Nanobody substitutions against the Gaiavirus minor tail protein

The target is the minor tail protein from Gaiavirus, possibly a single domain of it: MRTRTLEVIAPITPDMEVDVLRWLNRESFEIMAEDRGLMVIDYIETELDPKTISRESRELMPDARWVEFKVVCKYQPEIEELLNQHLGRQDD

The starting binder is a 116-residue nanobody (VHH): QVQLQESGGGLVQAGGSLRLSCVASGRTDDDDIAVWFRQAPGKERKFVAAILVGDTSYAESVKGRFTISRDNAKNTVHLQMNSLKPEDTAVYYCHSIDFFDVAQYWGKGTQVTVSS

In silico complex, binder last:
């Protein structure tokens, strides 16, 4: 089996509804990963220092917290090409 | 590379309706979180509505008037805006939070102007 870390950075603003915040959790990401044949073996949330976010993003959303979500997954080698297509890693 | 393109904005009288669309060009599955934000002139960008699969969430100021939906066959997210008010005037942006893409997606925005 191969291992891959998937990550996304999301802005969390004070005016987001509780439901949207509830969607950003390990259980939801595990369901998304399992639908693609990935087994989640670790989950990490990190609140980023605003200084590491681009000035443009900070100016557009000055009251957002920026959270990085990482999911460490195991998967069978046979799905590698499909994963690369979904992750946008191919050059044209 | 994935690009988001908003459309459907325009000028409408108060009480009218508009339907916004956000088309993802590229590889985006229907299990991302799609979010509409809006930004009035001189103001910060504000949350409007979000959808994850079949679950939806709305800002209190738009509940009952706006409906977010997703057309997976066309890789498109819609925002149906009814009973529009002058305070709904803004540039509307779509955003996608997709766990399985390496880049975050923002559209360029579409202007909605509601006249009294």
């Amino acid at each position: 089996m191969r291992t891959r870390t998937l990550e996304v950075i999301a802005p969390i603003t004070p005016d987001m509804e509780v439901d949207v915040l509830r969607w950003l959790n390990r259980e939801s990401f595990e369901i998304m990963a399992e639908d693609r044949g990935l087994m989640v073996i670790d989950y990490i949330e990190t609140e980023l220092d605003p200084k590491t976010i681009s000035r443009e993003s900070r100016e557009l959303m000055p009251d957002a917290r920026w959270v990085e979500f990482k999911v460490v997954c195991k998967y069978q080698p046979e799905i590698e090409e499909l994963l690369n297509q979904h992750l946008g890693r191919q050059d044209d | 590379q994935v690009q988001l393109q908003e459309s459907g904005g325009g000028l409408v009288q108060a009480g009218g309706s508009l339907r916004l669309s956000c088309v993802a060009s590229g590889r985006t599955d229907d299990d991302d979180i799609a979010v509409w934000f809006r930004q009035a002139p001189g103001k910060e960008r504000k949350f409007v509505a979000a959808i994850l699969v079949g679950d939806t969430s709305y800002a209190e100021s738009v509940k009952g008037r706006f409906t977010i939906s997703r057309d997976n066959a066309k890789n498109t997210v819609h925002l149906q805006m009814n009973s529009l008010k002058p305070e709904d005037t803004a540039v509307y942006y779509c955003h996608s939070i997709d766990f399985f893409d390496v880049a975050q997606y923002w559209g360029k925005g579409t202007q909605v102007t509601v006249s009294s």

The site combines a strand around target Val8 and Ile9 with helices carrying Trp23, Phe29, Met32 and Arg36. The nanobody's CDR3 lies against the strand and the neighbouring hydrophobic residues, CDR1 reaches Arg36, CDR2 sits by Trp23, and the framework covers Met16 and Leu60 to Pro62. Numbering runs sequentially along each chain and follows no antibody scheme.

All the structures and binding outcomes here are computed, with no experimental measurement behind them. Each mutant is compared with the parent sequence, meaning the best design up to that point.

1. D55Y replaces a CDR2 aspartate that rests against target Trp23. The predicted effect on binding is unfavorable, and the parent sequence stays. The mutant has no reliable docked position to inspect. Tyrosine can stack with tryptophan, but the ring may be too bulky for this spot.

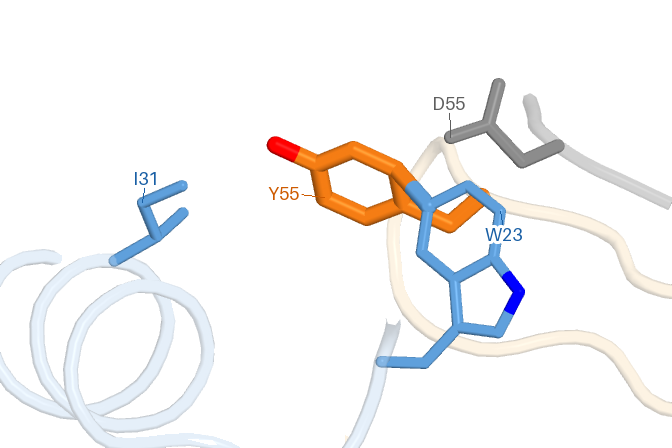
D55Y beside target Trp23 and Ile31, with the old side chain in gray, the new one in orange and target residues in blue. The close-ups each come from a single predicted structure, whose polar contacts are dashed; a bond that most other predictions lack is treated as absent in the text.

2. F99D changes a CDR3 phenylalanine nestled among target Leu6, Val8, Phe29, Met32, Phe69 and Val71. The computed effect on binding is detrimental, so it is dropped. No convincing complex emerges. Aspartate probably both underfills this hydrophobic pocket and buries a charge with no partner.

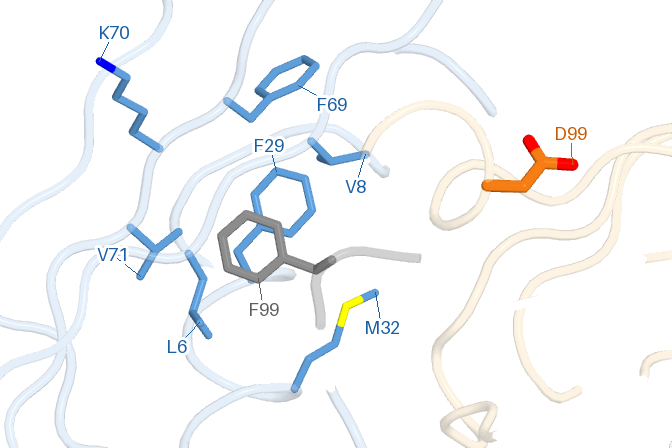
F99D laid onto the parent's pose, with target Leu6, Val8, Phe29, Met32, Phe69 and Val71.

3. Q104F replaces a CDR3 glutamine that lies against target Val8 and Ile9 and hydrogen bonds to the Ile9 backbone. It is expected to weaken binding and is not kept. Its placement on the target is uncertain. Phenylalanine has no polar side-chain group, so losing that hydrogen bond is a plausible cause.

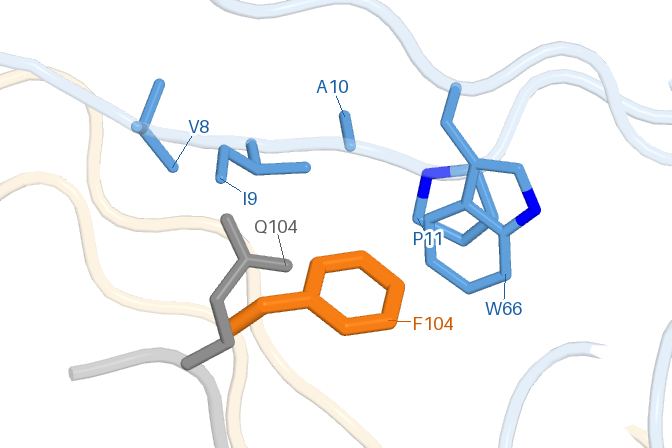
Q104F laid onto the parent's pose, near target Val8, Ile9, Ala10, Pro11 and Trp66.

4. A50F enlarges a CDR2 alanine that only grazes target Val20 and Trp23. This binder is predicted to stick less well than the parent sequence, which remains in place. The model cannot settle on a binding mode, perhaps because the space beside Trp23 takes a methyl group but not a ring.

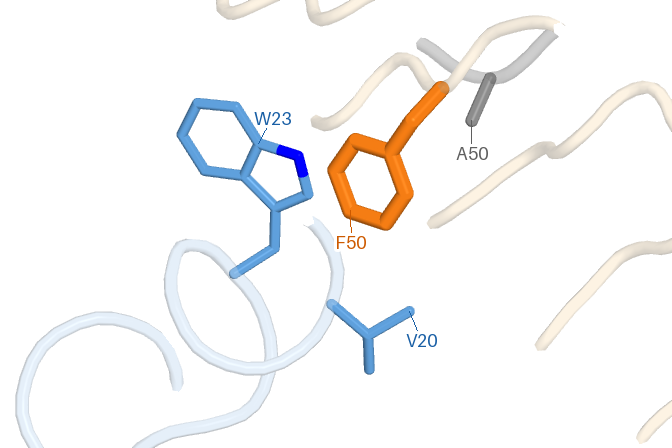
A50F next to target Val20 and Trp23.

5. I51K swaps a CDR2 isoleucine that makes marginal contact with target Trp23. Modelled binding appears diminished, and the substitution is discarded. Again there is no dependable complex. This isoleucine usually points into a nanobody's own core, so lysine may disturb the support for CDR2.

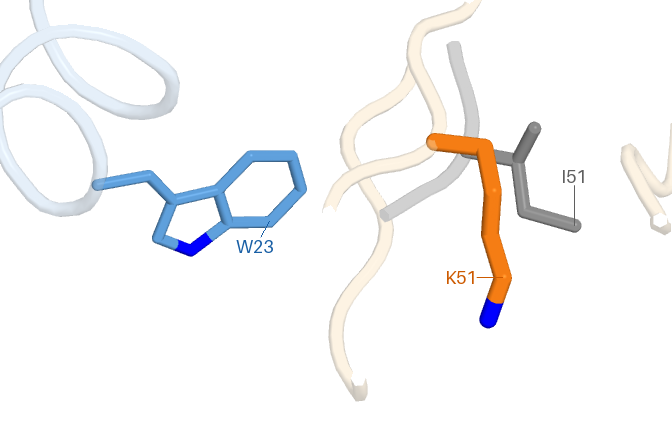
I51K with target Trp23.

6. D29F/D101R changes a CDR1 aspartate that forms a salt bridge with target Arg36, and a CDR3 aspartate that brushes target His86 and Leu87. The variant is predicted to bind about as well as the parent sequence and does not replace it. The binder shifts: its Phe29 finds no lasting partner, and Arg101 only skims target Glu7, Val8, Leu87 and Gly88. Binder Ser57 gains a hydrogen bond to target Asp19, while binder Phe47 loses one to Asp15. Gains and losses may cancel, but the two substitutions cannot be judged separately.

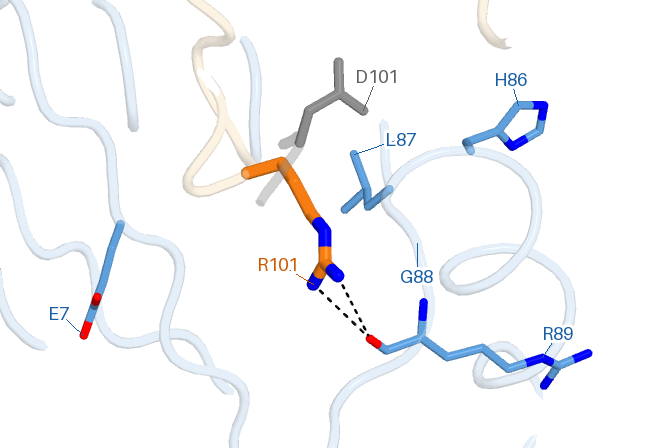
D101R from D29F/D101R, near target Glu7, His86, Leu87, Gly88 and Arg89.

7. A34M/D101R alters a CDR1 alanine with no stable target contact, along with the same aspartate near target His86 and Leu87. The predicted call is neutral, and the parent sequence stays. Neither new side chain holds on to the target, which may explain the flat result. The bond from binder Ser57 to target Asp19 appears again, while binder Phe47 and Phe100 give up some packing.

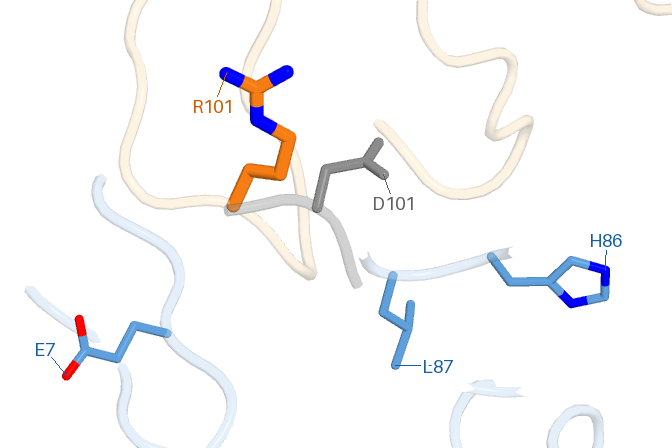
D101R from A34M/D101R, near target Glu7, His86 and Leu87.

8. D101R/V102S changes adjacent CDR3 residues, both in light contact with target Leu87 and the aspartate also with His86. The computed effect on binding is strongly favorable, and this becomes the parent sequence. Arg101 now hydrogen bonds to the backbone of target His86 and packs against Leu87, while Ser102 bonds to the backbone of target Glu7. Binder Lys46 adds a salt bridge to target Asp63, and the Ser57 bond to Asp19 returns.

The two backbone bonds probably pin CDR3 in place. D101R brought no net predicted gain in its earlier pairings, so serine may contribute directly or help arginine settle. Without V102S alone, the credit belongs to the pair.

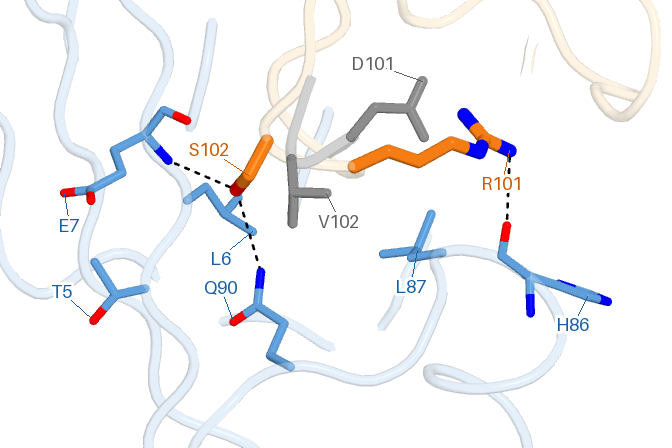
D101R/V102S among target Thr5, Leu6, Glu7, His86, Leu87 and Gln90.

9. I33V trims one carbon from a CDR1 isoleucine that packs against target Leu24. It is expected to improve binding and joins the parent sequence. Val33 only lightly touches target Val20, Trp23 and Leu24, but nearby binder Val35 now meets target Met16. The smaller side chain may let the surfaces seat more comfortably.

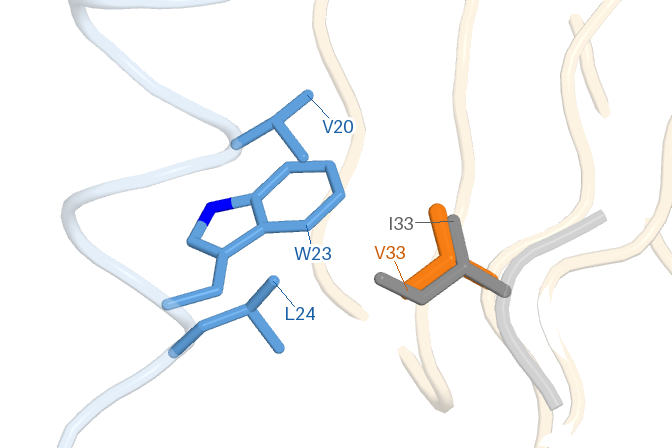
I33V facing target Val20, Trp23 and Leu24.

10. S102R replaces the CDR3 serine that lies against target Glu7 and bonds to its backbone. This binder is predicted to stick far less well than the parent sequence and is set aside. Arg102 packs against target Leu6 and Glu7 and bonds to the Arg89 backbone instead. Binder Val35 loses target Met16, and binder Gln104 loses its packing on Val8. A long side chain seems unable to reproduce serine's close link to the strand, even with an acidic residue nearby.

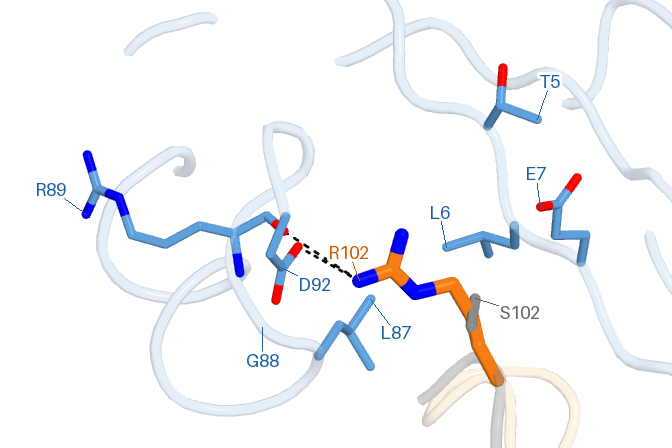
S102R near target Leu6, Glu7, Leu87, Arg89 and Asp92.

11. D31W/Q104F removes a CDR1 aspartate that pairs with target Arg36, and the CDR3 glutamine that bonds to the target Ile9 backbone. Modelled binding appears greatly diminished, so neither is kept. No trustworthy complex is found. Two polar links are traded for bulky rings, but Q104F was already unfavorable alone, so the share due to D31W is unknown.

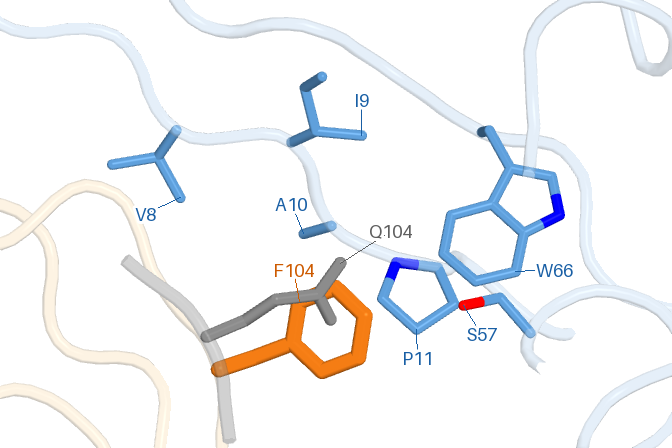
Q104F from D31W/Q104F, near target Val8, Ile9, Ala10, Pro11 and Trp66.

12. D98S changes a CDR3 aspartate that makes no consistent contact with the target. The variant is predicted to bind better and becomes the parent sequence. Ser98 just reaches target Val8, and binder Asp31, Ser102 and Gln104 each lose some packing, so the contacts do not explain the gain. Removing a charge beside a hydrophobic patch, or easing the loop's shape, might help.

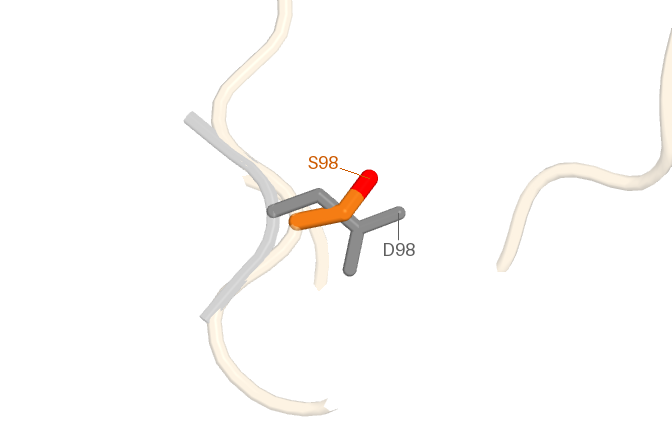
D98S, with no target residue close enough to be drawn.

13. F100M replaces a CDR3 phenylalanine surrounded by target Leu6, Met32, Ala33, Arg36, Leu38 and Leu87. The predicted call is strongly unfavorable, and phenylalanine stays. Met100 keeps Arg36 and Leu38 and picks up His86, but loses the rest. The binder shifts, its Arg45 losing a backbone hydrogen bond to target Leu60 and its Phe99 leaving target Phe69. Hydrophobicity alone seems insufficient here, and the pocket probably needs a broad, rigid ring.

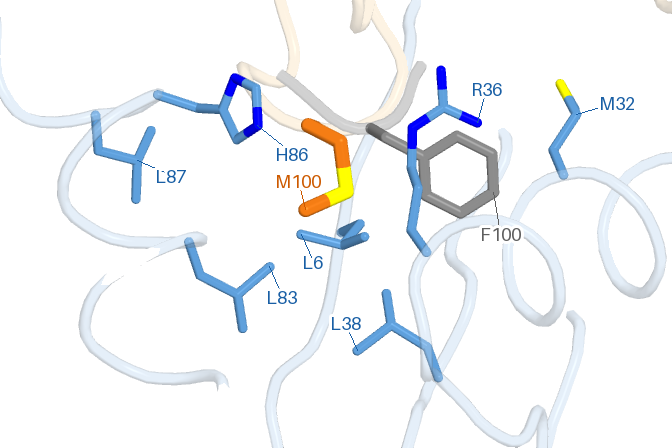
F100M among target Leu6, Met32, Arg36, Leu38, His86 and Leu87.

14. S102K again replaces the serine bonded to the target Glu7 backbone. The computed effect on binding is severely detrimental, and the parent sequence is unchanged. Lys102 hardly reaches Glu7 and lacks the hydrogen bond, while binder Phe100 and Arg101 lose packing on target Leu38 and Leu87, respectively. As with arginine, a long basic side chain appears to unsettle this part of CDR3.

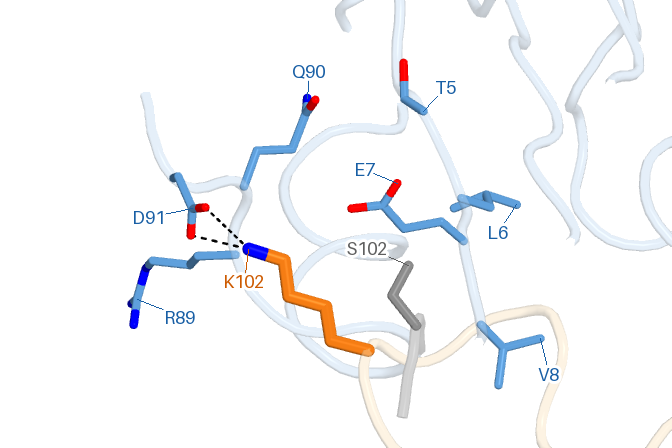
S102K near target Leu6, Glu7, Val8, Arg89 and Asp91.

15. V33F/L52I changes the CDR1 valine that grazes target Leu24 and a CDR2 leucine that rests on target Trp23. The pair is expected to weaken binding greatly and is dropped. Phe33 packs against target Val20, Trp23 and Leu24, and Ile52 still meets Trp23, but binder Ala50 loses its contact with that ring. Crowding by Phe33 would fit the earlier gain from shrinking this position, though isoleucine's different branching could also be responsible.

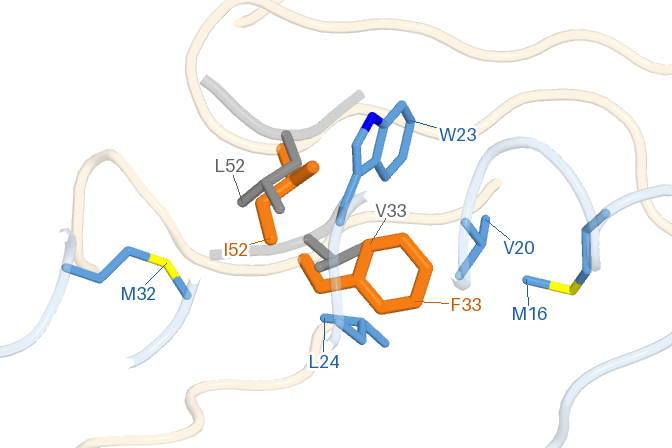
V33F/L52I with target Met16, Val20, Trp23, Leu24 and Met32.

16. L52M/A103G alters the same leucine on target Trp23 and a CDR3 alanine in slight contact with target Val8. This binder is predicted to stick much less well than the parent sequence, so neither is carried forward. Met52 reaches both Trp23 and target Met32, and binder Asp55 gains a hydrogen bond to Trp23. However, Gly103 has no persistent contact, and binder Arg101 loses its packing on target Leu87. Glycine may loosen CDR3, or methionine may fit less well than leucine; this mutant cannot distinguish the two.

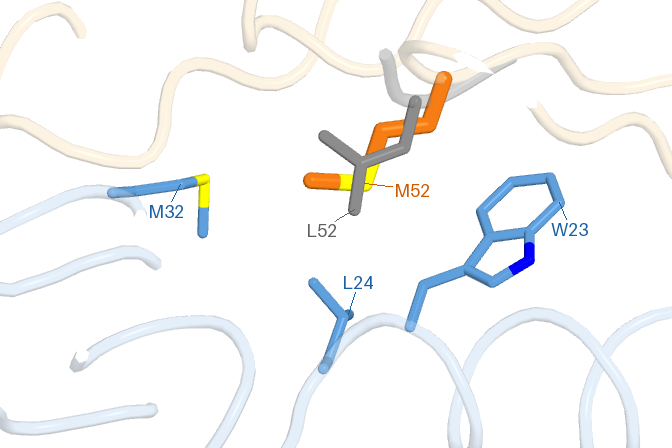
L52M from L52M/A103G, beside target Trp23, Leu24 and Met32.

17. A50G removes the methyl group of the CDR2 alanine, which by now packs against target Trp23. Modelled binding appears sharply diminished, and alanine stays. Gly50 makes only faint contact with the ring, probably leaving a gap and a more flexible backbone. Since phenylalanine also fared poorly, the position seems to need a small side chain.

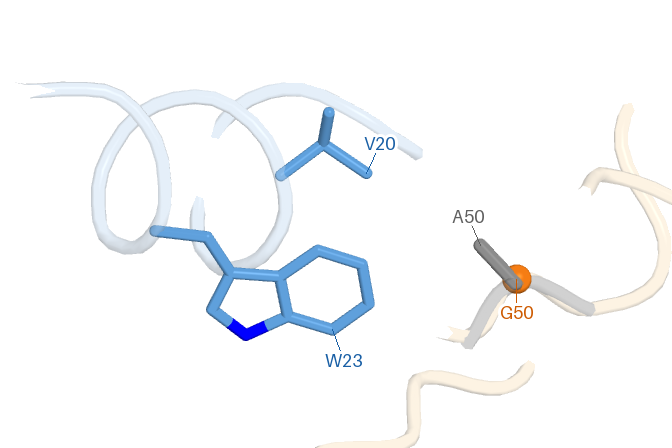
A50G next to target Val20 and Trp23.

The best design overall carries I33V/D98S/D101R/V102S. It is predicted to bind far better than the starting nanobody, and its interface is modelled with confidence.

Final sequence: QVQLQESGGGLVQAGGSLRLSCVASGRTDDDDVAVWFRQAPGKERKFVAAILVGDTSYAESVKGRFTISRDNAKNTVHLQMNSLKPEDTAVYYCHSISFFRSAQYWGKGTQVTVSS

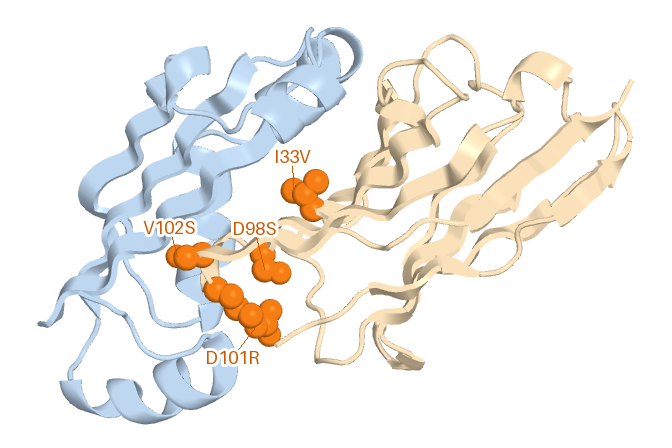
The whole final complex, with the target in pale blue, the binder in pale orange and the side chains that differ from the start as orange spheres.

So what does this target want from a binder? The predictions favor two aromatic anchors in CDR3: Phe99 against target Val8, Leu24, Phe29 and Phe69, and Phe100 in the pocket lined by Leu6, Met32, Ala33, Arg36, Leu38 and Leu87. Around them, they favor polar residues that bond to the target's backbone, namely Arg101 to His86, a short Ser102 to Glu7 and Gln104 to Ile9. Serine is preferred to aspartate at binder position 98.

Near target Trp23 and Leu24, the predictions favor a modest fit, with binder Val33 and Ala50, and with Ile51, Leu52 and Asp55 left in place. The best design also keeps Asp29 and Asp31 paired with target Arg36, although neither was tested alone. Its framework residues Phe37, Arg45, Phe47 and Trp106, which cover target Met16, Leu60 and Met61, were never varied.

In the binder, the predictions argue against a charge at 51 or 99, methionine at 100, long basic side chains at 102, glycine at 50, and the aromatic rings tried at 50, 55 and 104. Extra contacts are a poor guide by themselves, since several mutants gain them and are still predicted to bind worse.